Student: The target is a DUF2007 domain-containing protein from Thermithiobacillus, possibly just one domain, and the design is a 74-residue minibinder.

Target: MRKIYQAANLFEAQILRDRLEAAHLRAEVFNAHAHSAAGALPVTEIYPEVWILEDNDWDLALRVLGEYQAELQAGNQCERRCQKCGEMVPGNFASCWNCGTELAEDC

Starting design: SEEARLRAEAVSIAYNMAQAAEKFLKRKGGKVSEKDIEKLRKRFEKAFARPRKIRDRLERALEKNIELLRELAQ

Structure prediction before any mutation:
Amino acid sequence: MRKIYQAANLFEAQILRDRLEAAHLRAEVFNAHAHSAAGALPVTEIYPEVWILEDNDWDLALRVLGEYQAELQAGNQCERRCQKCGEMVPGNFASCWNCGTELAEDC
Amino acid sequence: SEEARLRAEAVSIAYNMAQAAEKFLKRKGGKVSEKDIEKLRKRFEKAFARPRKIRDRLERALEKNIELLRELAQ
């Protein structure tokens, strides 16, 4: 098996794994830092990895990854600060996920 | 094309939910109650109440995030 992607977090890793599985490609998410040092890993330093289980699936998996990345680049990437709680909110959310305040303008 | 735009928007919202879920988990220090999770779920539903064309994709992405939050919560 081969590592295809390092995700920002486990929630993102799940997105890519699900897309690979929808394309009938066997994939798993591993937490690359879960086995480090005898002490516990800090929660804020977890770097999950997406791996393709069958080496023969590699070229198809690269196409799925490329489509995923292209779709992300085509999407709206701006953020706004919620005036009520100060949280950074994605521009394509109609309201703050942290406090529920509606955001009046797009980025 | 309209379909390409809708796919990109759906992926963008799903990615942004993923980042928000991570921030939520970190802010709680991993100590997330079921009540906290239900509140966040309602906040996401409100934030992306979109036309029917992408709603099913967003609802599936939301449920995946909620399941993972429950697995990661203490």
């Amino acid at each position: 098996m081969r590592k295809i992607y390092q995700a920002a977090n486990l929630f993102e890793a799940q997105i890519l794994r699900d897309r690979l599985e929808a394309a009938h490609l066997r994939a798993e998410v591993f937490n690359a830092h879960a086995h480090s040092a005898a002490g516990a890993l800090p929660v804020t330093e977890i770097y999950p990895e997406v791996w393709i289980l069958e080496d023969n699936d590699w070229d198809l998996a690269l196409r799925v990854l490329g489509e995923y990345q292209a779709e992300l680049q085509a999407g709206n990437q701006c953020e706004r600060r919620c005036q009520k709680c100060g949280e950074m909110v994605p521009g394509n959310f109609a309201s703050c996920w942290n406090c529920g305040t509606e955001l009046a303008e797009d980025c | 094309s309209e379909e390409a735009r809708l796919r990109a928007e759906a992926v963008s919202i799903a990615y942004n939910m993923a980042q928000a879920a991570e921030k939520f988990l970190k802010r709680k220090g991993g100590k997330v109650s079921e009540k906290d999770i239900e509140k966040l779920r309602k906040r996401f539903e409100k934030a992306f109440a979109r036309p029917r064309k992408i709603r099913d994709r967003l609802e599936r992405a939301l449920e995946k995030n909620i399941e993972l939050l429950r697995e990661l919560a203490q």

How does the binder sit?

Tutor: These structures and outcomes are all computed, and none has been tested experimentally. The binder's first and third helices flank target Phe11, while its first and second meet a target loop carrying Phe93 and Trp97. The first also lies against target Tyr68, Glu71 and Leu72. Each step is compared with the incumbent, the best design so far.

Student: The first change is Lys26Arg, in helix 1, where the binder's lysine touches target Thr44. What happens?

Tutor: The ranking holds level, so the incumbent stays. Arginine finds no lasting partner, suggesting that the Thr44 contact matters little.

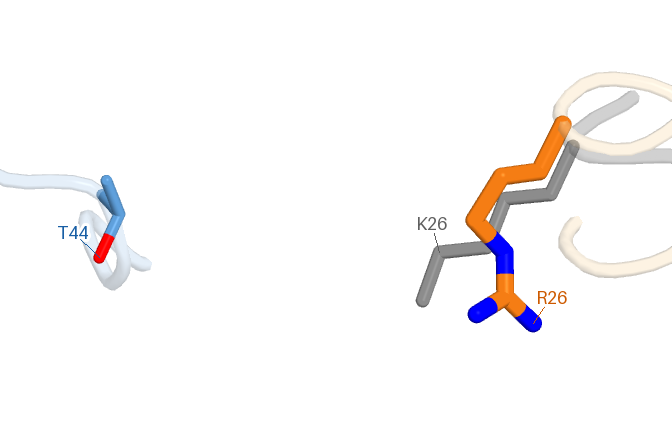
Lys26Arg near target Thr44, with the old side chain gray, the new one orange and target residues blue. Throughout, dashed lines are the polar contacts of just the one model drawn; only those that persist from model to model count as bonds in the text.

Student: In helix 3, binder Asn65 lies against target Phe11. What about Asn65Trp?

Tutor: It ranks far worse. Tryptophan reaches target Phe11, Gln14 and Ile15, but binder Lys64 loses Gln14 and binder Leu72 loses Phe11. The bulky ring probably displaces its neighbors.

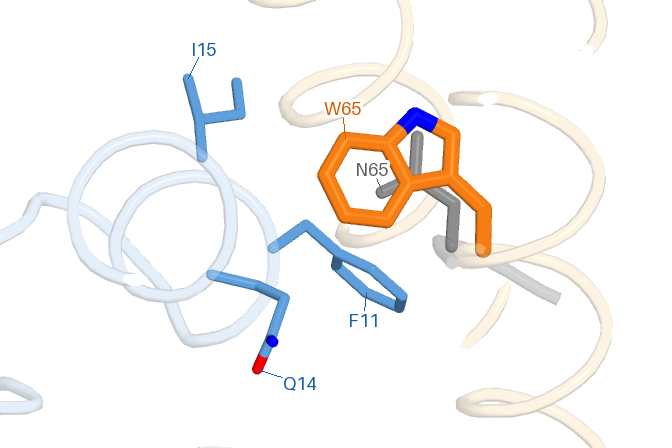
Asn65Trp with target Phe11, Gln14 and Ile15.

Student: Lys23Tyr replaces a binder lysine that pairs with target Glu87 and leans on Trp97.

Tutor: That ranks worse. Tyrosine keeps the Trp97 contact but cannot form the salt bridge, which likely explains the cost.

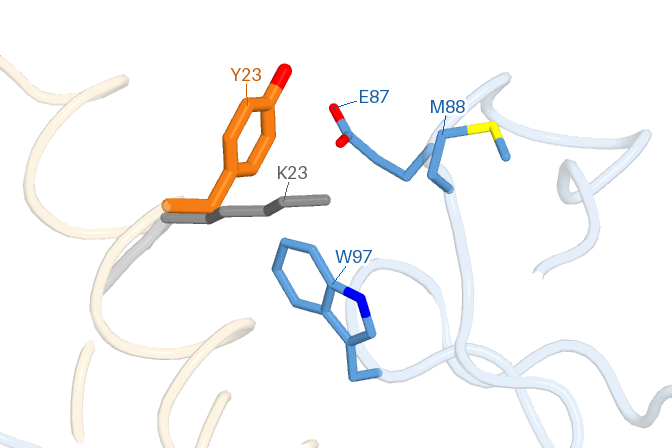
Lys23Tyr with target Glu87, Met88 and Trp97.

Student: And Ala8Ser, early in helix 1, where alanine touches target Glu71 and Ala74?

Tutor: It ranks better and becomes the incumbent. Serine touches just Glu71, and binder Lys64 loses its packing against target Gln14. The contacts don't explain the gain.

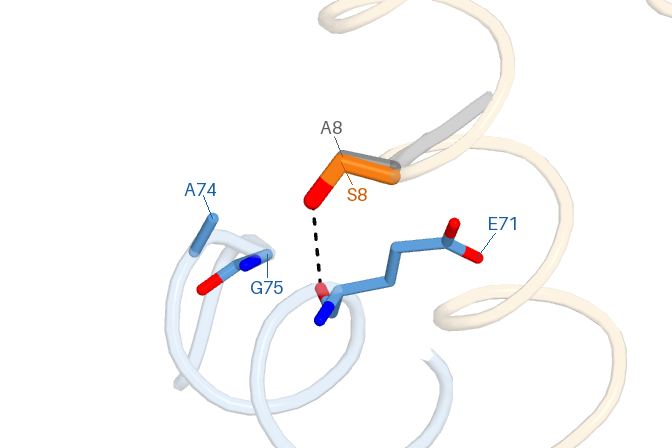
Ala8Ser with target Glu71, Ala74 and Gly75.

Student: Binder Tyr15 rests against target Glu12 and Leu72. How does Tyr15Arg fare?

Tutor: Far worse. Arginine keeps those contacts and adds a salt bridge to Glu12, but binder Gln19 loses its hydrogen bond to target Asn9, and binder Phe48 leaves target Phe93. Charge apparently cannot replace the ring's fit.

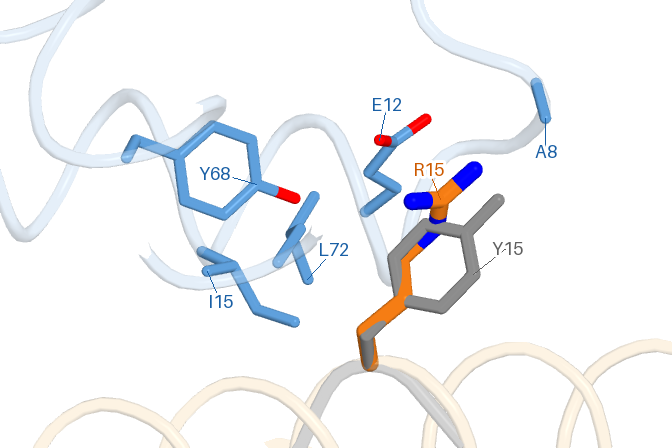
Tyr15Arg with target Glu12, Tyr68 and Leu72.

Student: What about Tyr15Val, replacing that same ring beside target Glu12 and Leu72?

Tutor: This also ranks far worse. Valine touches target Tyr68 and Leu72, and the same Gln19 and Phe48 contacts vanish. Together, these steps suggest that a broad aromatic side chain seats the binder here.

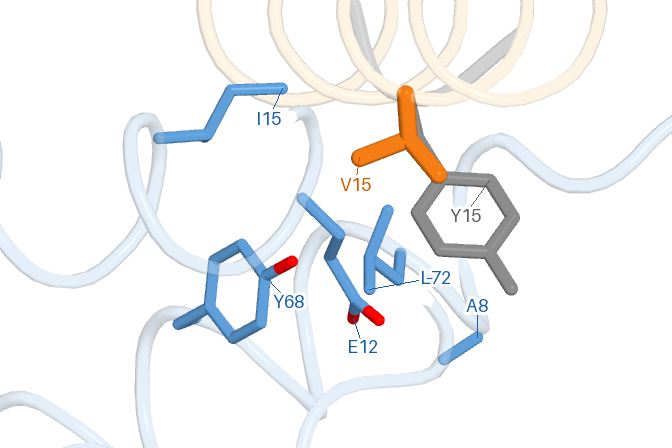
Tyr15Val with target Glu12, Tyr68 and Leu72.

Student: Next is Leu40Gly, in helix 2. The binder's leucine only grazes target Trp97.

Tutor: The design ranks far worse. Glycine has no lasting contact, and binder Leu68 loses target Gln14. Leucine may support the binder's own fold, and glycine tends to destabilize helices.

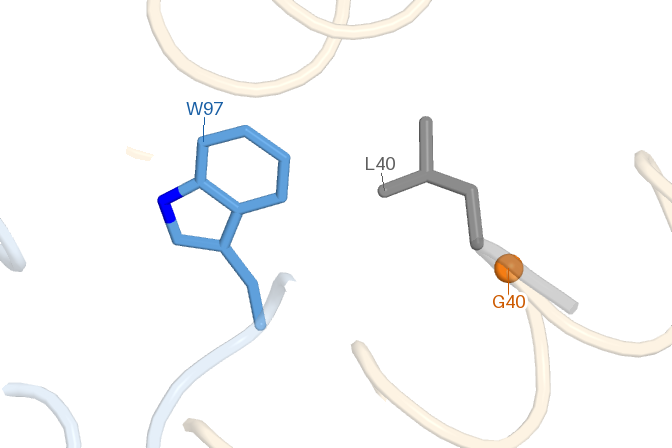
Leu40Gly near target Trp97.

Student: Binder Ala47 touches target Phe93, and its backbone hydrogen-bonds to Ala94 and Ser95. What does Ala47Glu do?

Tutor: It ranks far worse. Glutamate bonds to Ala94 and Ser95, and binder Met17 and Arg27 gain contacts, but the salt bridge from binder Lys23 to target Glu87 breaks and binder Phe44 leaves target Trp97. Accommodating the larger side chain seems to shift the binder.

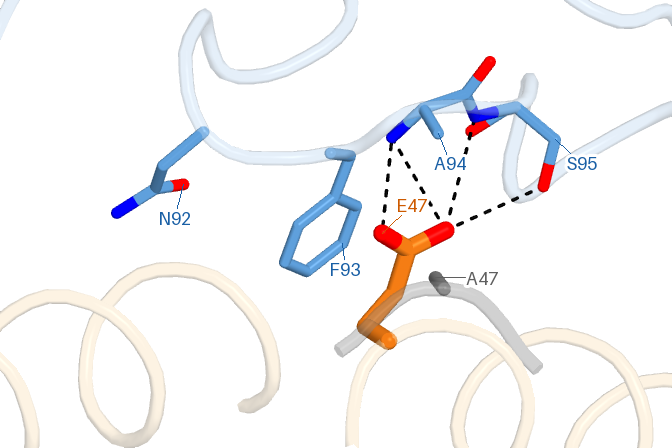
Ala47Glu with target Phe93, Ala94 and Ser95, the old binder laid onto the new pose.

Student: And Phe44Ile, where the binder's ring meets target Phe93 and Trp97?

Tutor: That ranks worse. Isoleucine merely brushes Trp97, and binder Phe24, Lys46 and Ala47 lose contacts with the same loop. A smaller, branched side chain probably underfills this aromatic cluster.

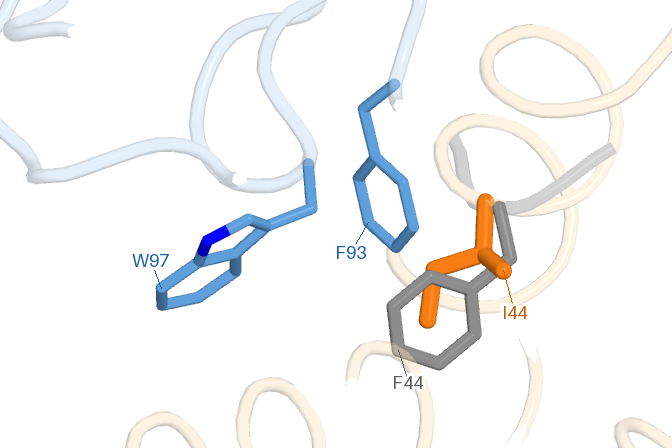
Phe44Ile with target Phe93 and Trp97.

Student: Binder Lys64 forms a salt bridge with target Asp18 and a backbone hydrogen bond to Gln14. How about Lys64Phe?

Tutor: The result ranks far worse. Phenylalanine lies against target Gln14, Ile15 and Asp18, but both polar bonds go. A nonpolar ring is likely a poor partner for the aspartate.

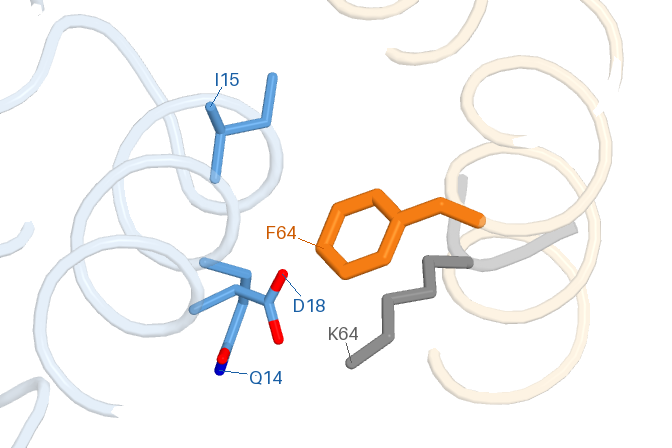
Lys64Phe with target Gln14, Ile15 and Asp18.

Student: Ala47Pro replaces the binder alanine that touches target Phe93 and bonds to Ala94 and Ser95.

Tutor: It ranks far worse. Only a faint contact with Ala94 remains. Proline lacks an amide hydrogen and constrains the backbone, which probably spoils the pairing with the loop.

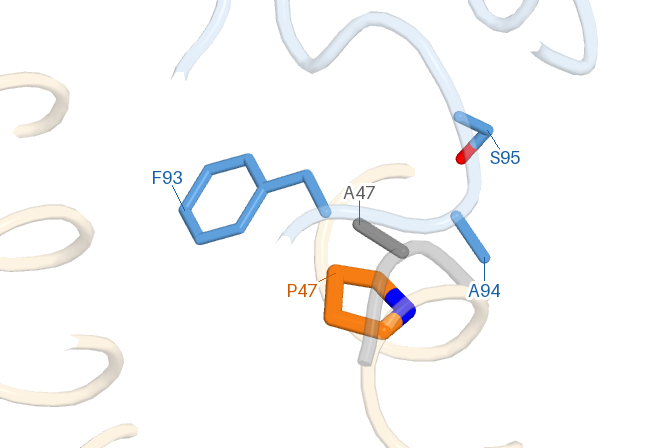
Ala47Pro with target Phe93, Ala94 and Ser95.

Student: Binder Leu72, late in helix 3, covers target Leu10 and Phe11. What comes of Leu72Arg?

Tutor: A design that ranks worse. Arginine reaches the same residues, but binder Phe48 and Leu68 lose contacts. Its charge presumably suits this hydrophobic patch poorly.

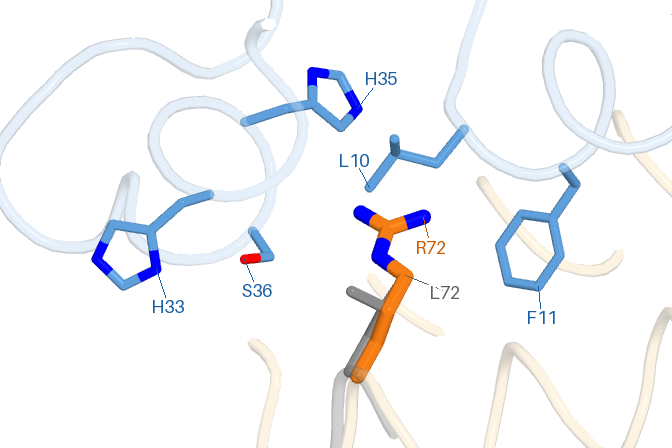
Leu72Arg with target Leu10, Phe11, His33, His35 and Ser36.

Student: And Ala47Gly, again at the binder alanine beside target Phe93, Ala94 and Ser95?

Tutor: It ranks about the same, so the incumbent stays. Glycine loses Phe93 and Ser95 but keeps the backbone bond to Ala94. Across these substitutions, what seems to count is a small residue that leaves that bond intact.

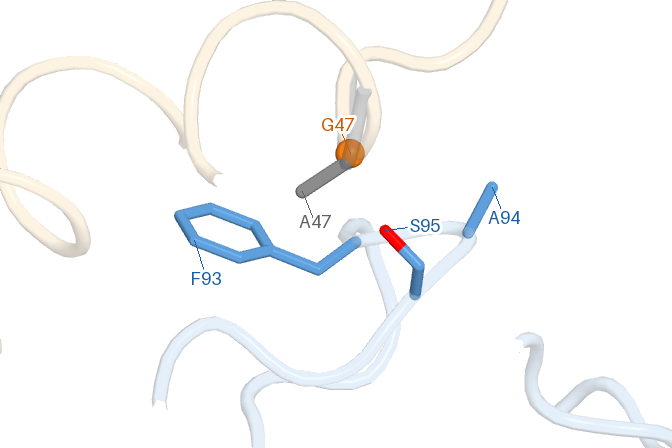
Ala47Gly with target Phe93, Ala94 and Ser95.

Student: Glu22Lys reverses a charge in helix 1, where the binder touches target Asn9 and Phe11.

Tutor: It ranks worse. Lysine keeps those contacts and adds target Thr44, while binder Lys26 gains a salt bridge to target Glu45. These gains leave the decline unexplained.

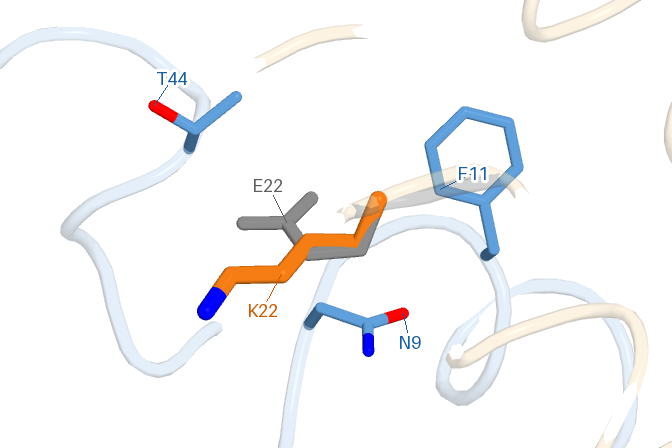
Glu22Lys with target Asn9, Phe11 and Thr44.

Student: Binder Lys46 touches target Ser95 and hydrogen-bonds to the backbone of Gly100. What about Lys46Arg?

Tutor: There is no real difference, and lysine stays. Arginine trades those contacts for a salt bridge with target Glu102, apparently an even exchange.

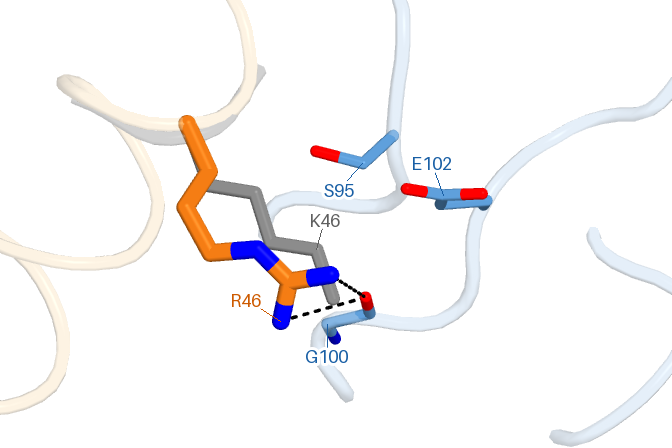
Lys46Arg with target Ser95, Gly100 and Glu102.

Student: How does Ser8Val do, given that the binder's serine touches target Glu71?

Tutor: It ties with the incumbent, which keeps serine. Valine touches target Glu71 and Ala74, so a hydroxyl seems unnecessary here.

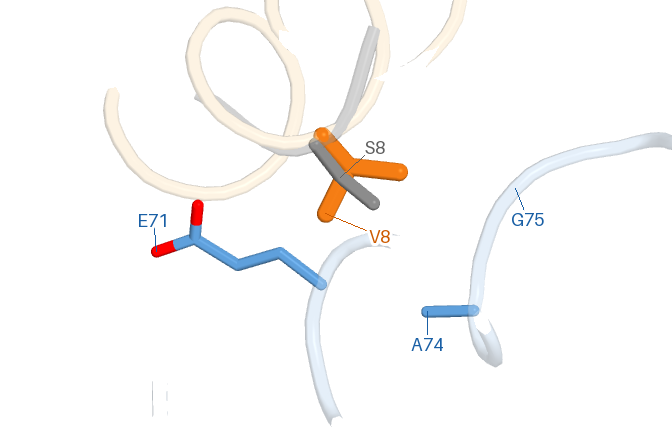
Ser8Val with target Glu71, Ala74 and Gly75.

Student: Then comes Ala61Gln, in helix 3, where the binder's alanine has no consistent target contact.

Tutor: This ranks better and is carried forward. Glutamine skims target Gln14 and Ile15, and binder Arg52 gains a hydrogen bond to the backbone of target Asn92. However, binder Phe24 leaves target Trp97, and binder Lys64 loses its bond to Gln14. A subtle repositioning may be responsible, but the cause is unclear.

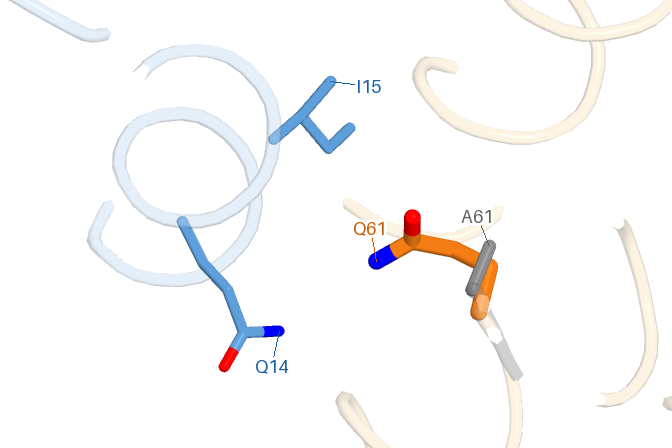
Ala61Gln with target Gln14 and Ile15.

Student: Binder Pro51 sits in a loop without a regular target partner. What does Pro51His do?

Tutor: The ranking hardly moves, so proline stays. Histidine bonds to the backbone of target Asn92 while binder Arg52 lets go of it, so the exchange probably cancels out.

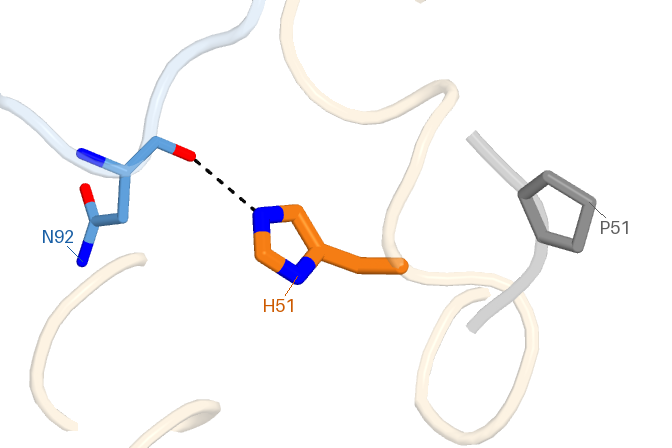
Pro51His with target Asn92, the old binder laid onto the new pose.

Student: Binder Ser8 now bonds to the backbone of target Glu71 and touches Ala74. What about reverting it with Ser8Ala?

Tutor: That ranks about the same, leaving the incumbent in place. Alanine keeps only the Ala74 contact. Serine's earlier advantage does not reappear, so it may be fragile or depend on the surrounding design.

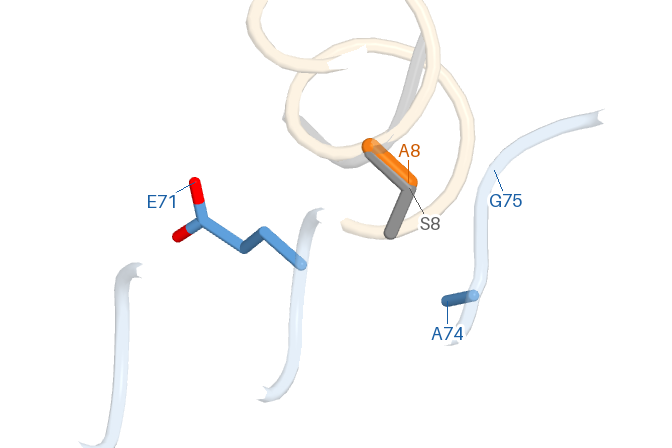
Ser8Ala with target Glu71, Ala74 and Gly75.

Student: Which design is best overall?

Tutor: The one with Ala8Ser/Ala61Gln. It ranks better than the start, and its interface is predicted with confidence.

Final design: SEEARLRSEAVSIAYNMAQAAEKFLKRKGGKVSEKDIEKLRKRFEKAFARPRKIRDRLERQLEKNIELLRELAQ

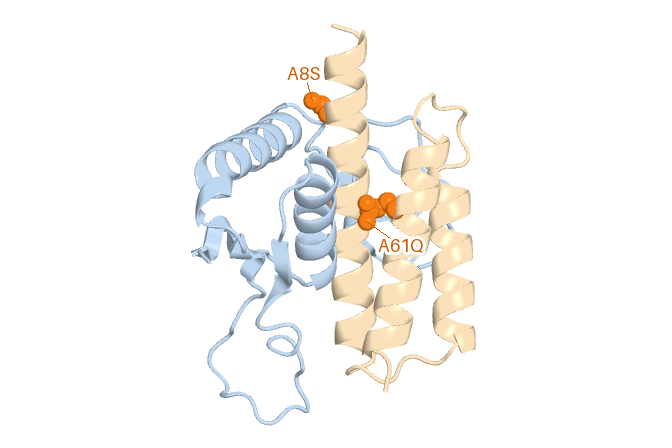
The final complex, with the target pale blue, the binder pale orange and the side chains that differ from the start as orange spheres.

Student: So what does this target want from a binder?

Tutor: The predictions favor close coverage of its hydrophobic patches. Target Leu10 and Phe11 are covered by binder leucines 68 and 72, with Leu69 and the modestly sized Asn65 also against Phe11. The loop bearing target Phe93 and Trp97 prefers an aromatic at binder position 44, and alanine or glycine at 47 for backbone pairing with target Ala94. Binder Tyr15 supplies a ring against target Glu12 and Leu72.

Around these patches, the predictions favor binder Lys23 and Lys64 opposite target Glu87 and Asp18, along with keeping binder Glu22 and Leu40. Glutamine at 61 helps, for uncertain reasons, while binder positions 8, 26, 46 and 51 tolerate the alternatives tried.

They disfavor bulk at binder position 65, glutamate or proline at 47, arginine at 72, removing the rings at 15 or 44, and trading the salt bridges at 23 or 64 for aromatic contact. Extra contacts alone do not make a design rank better.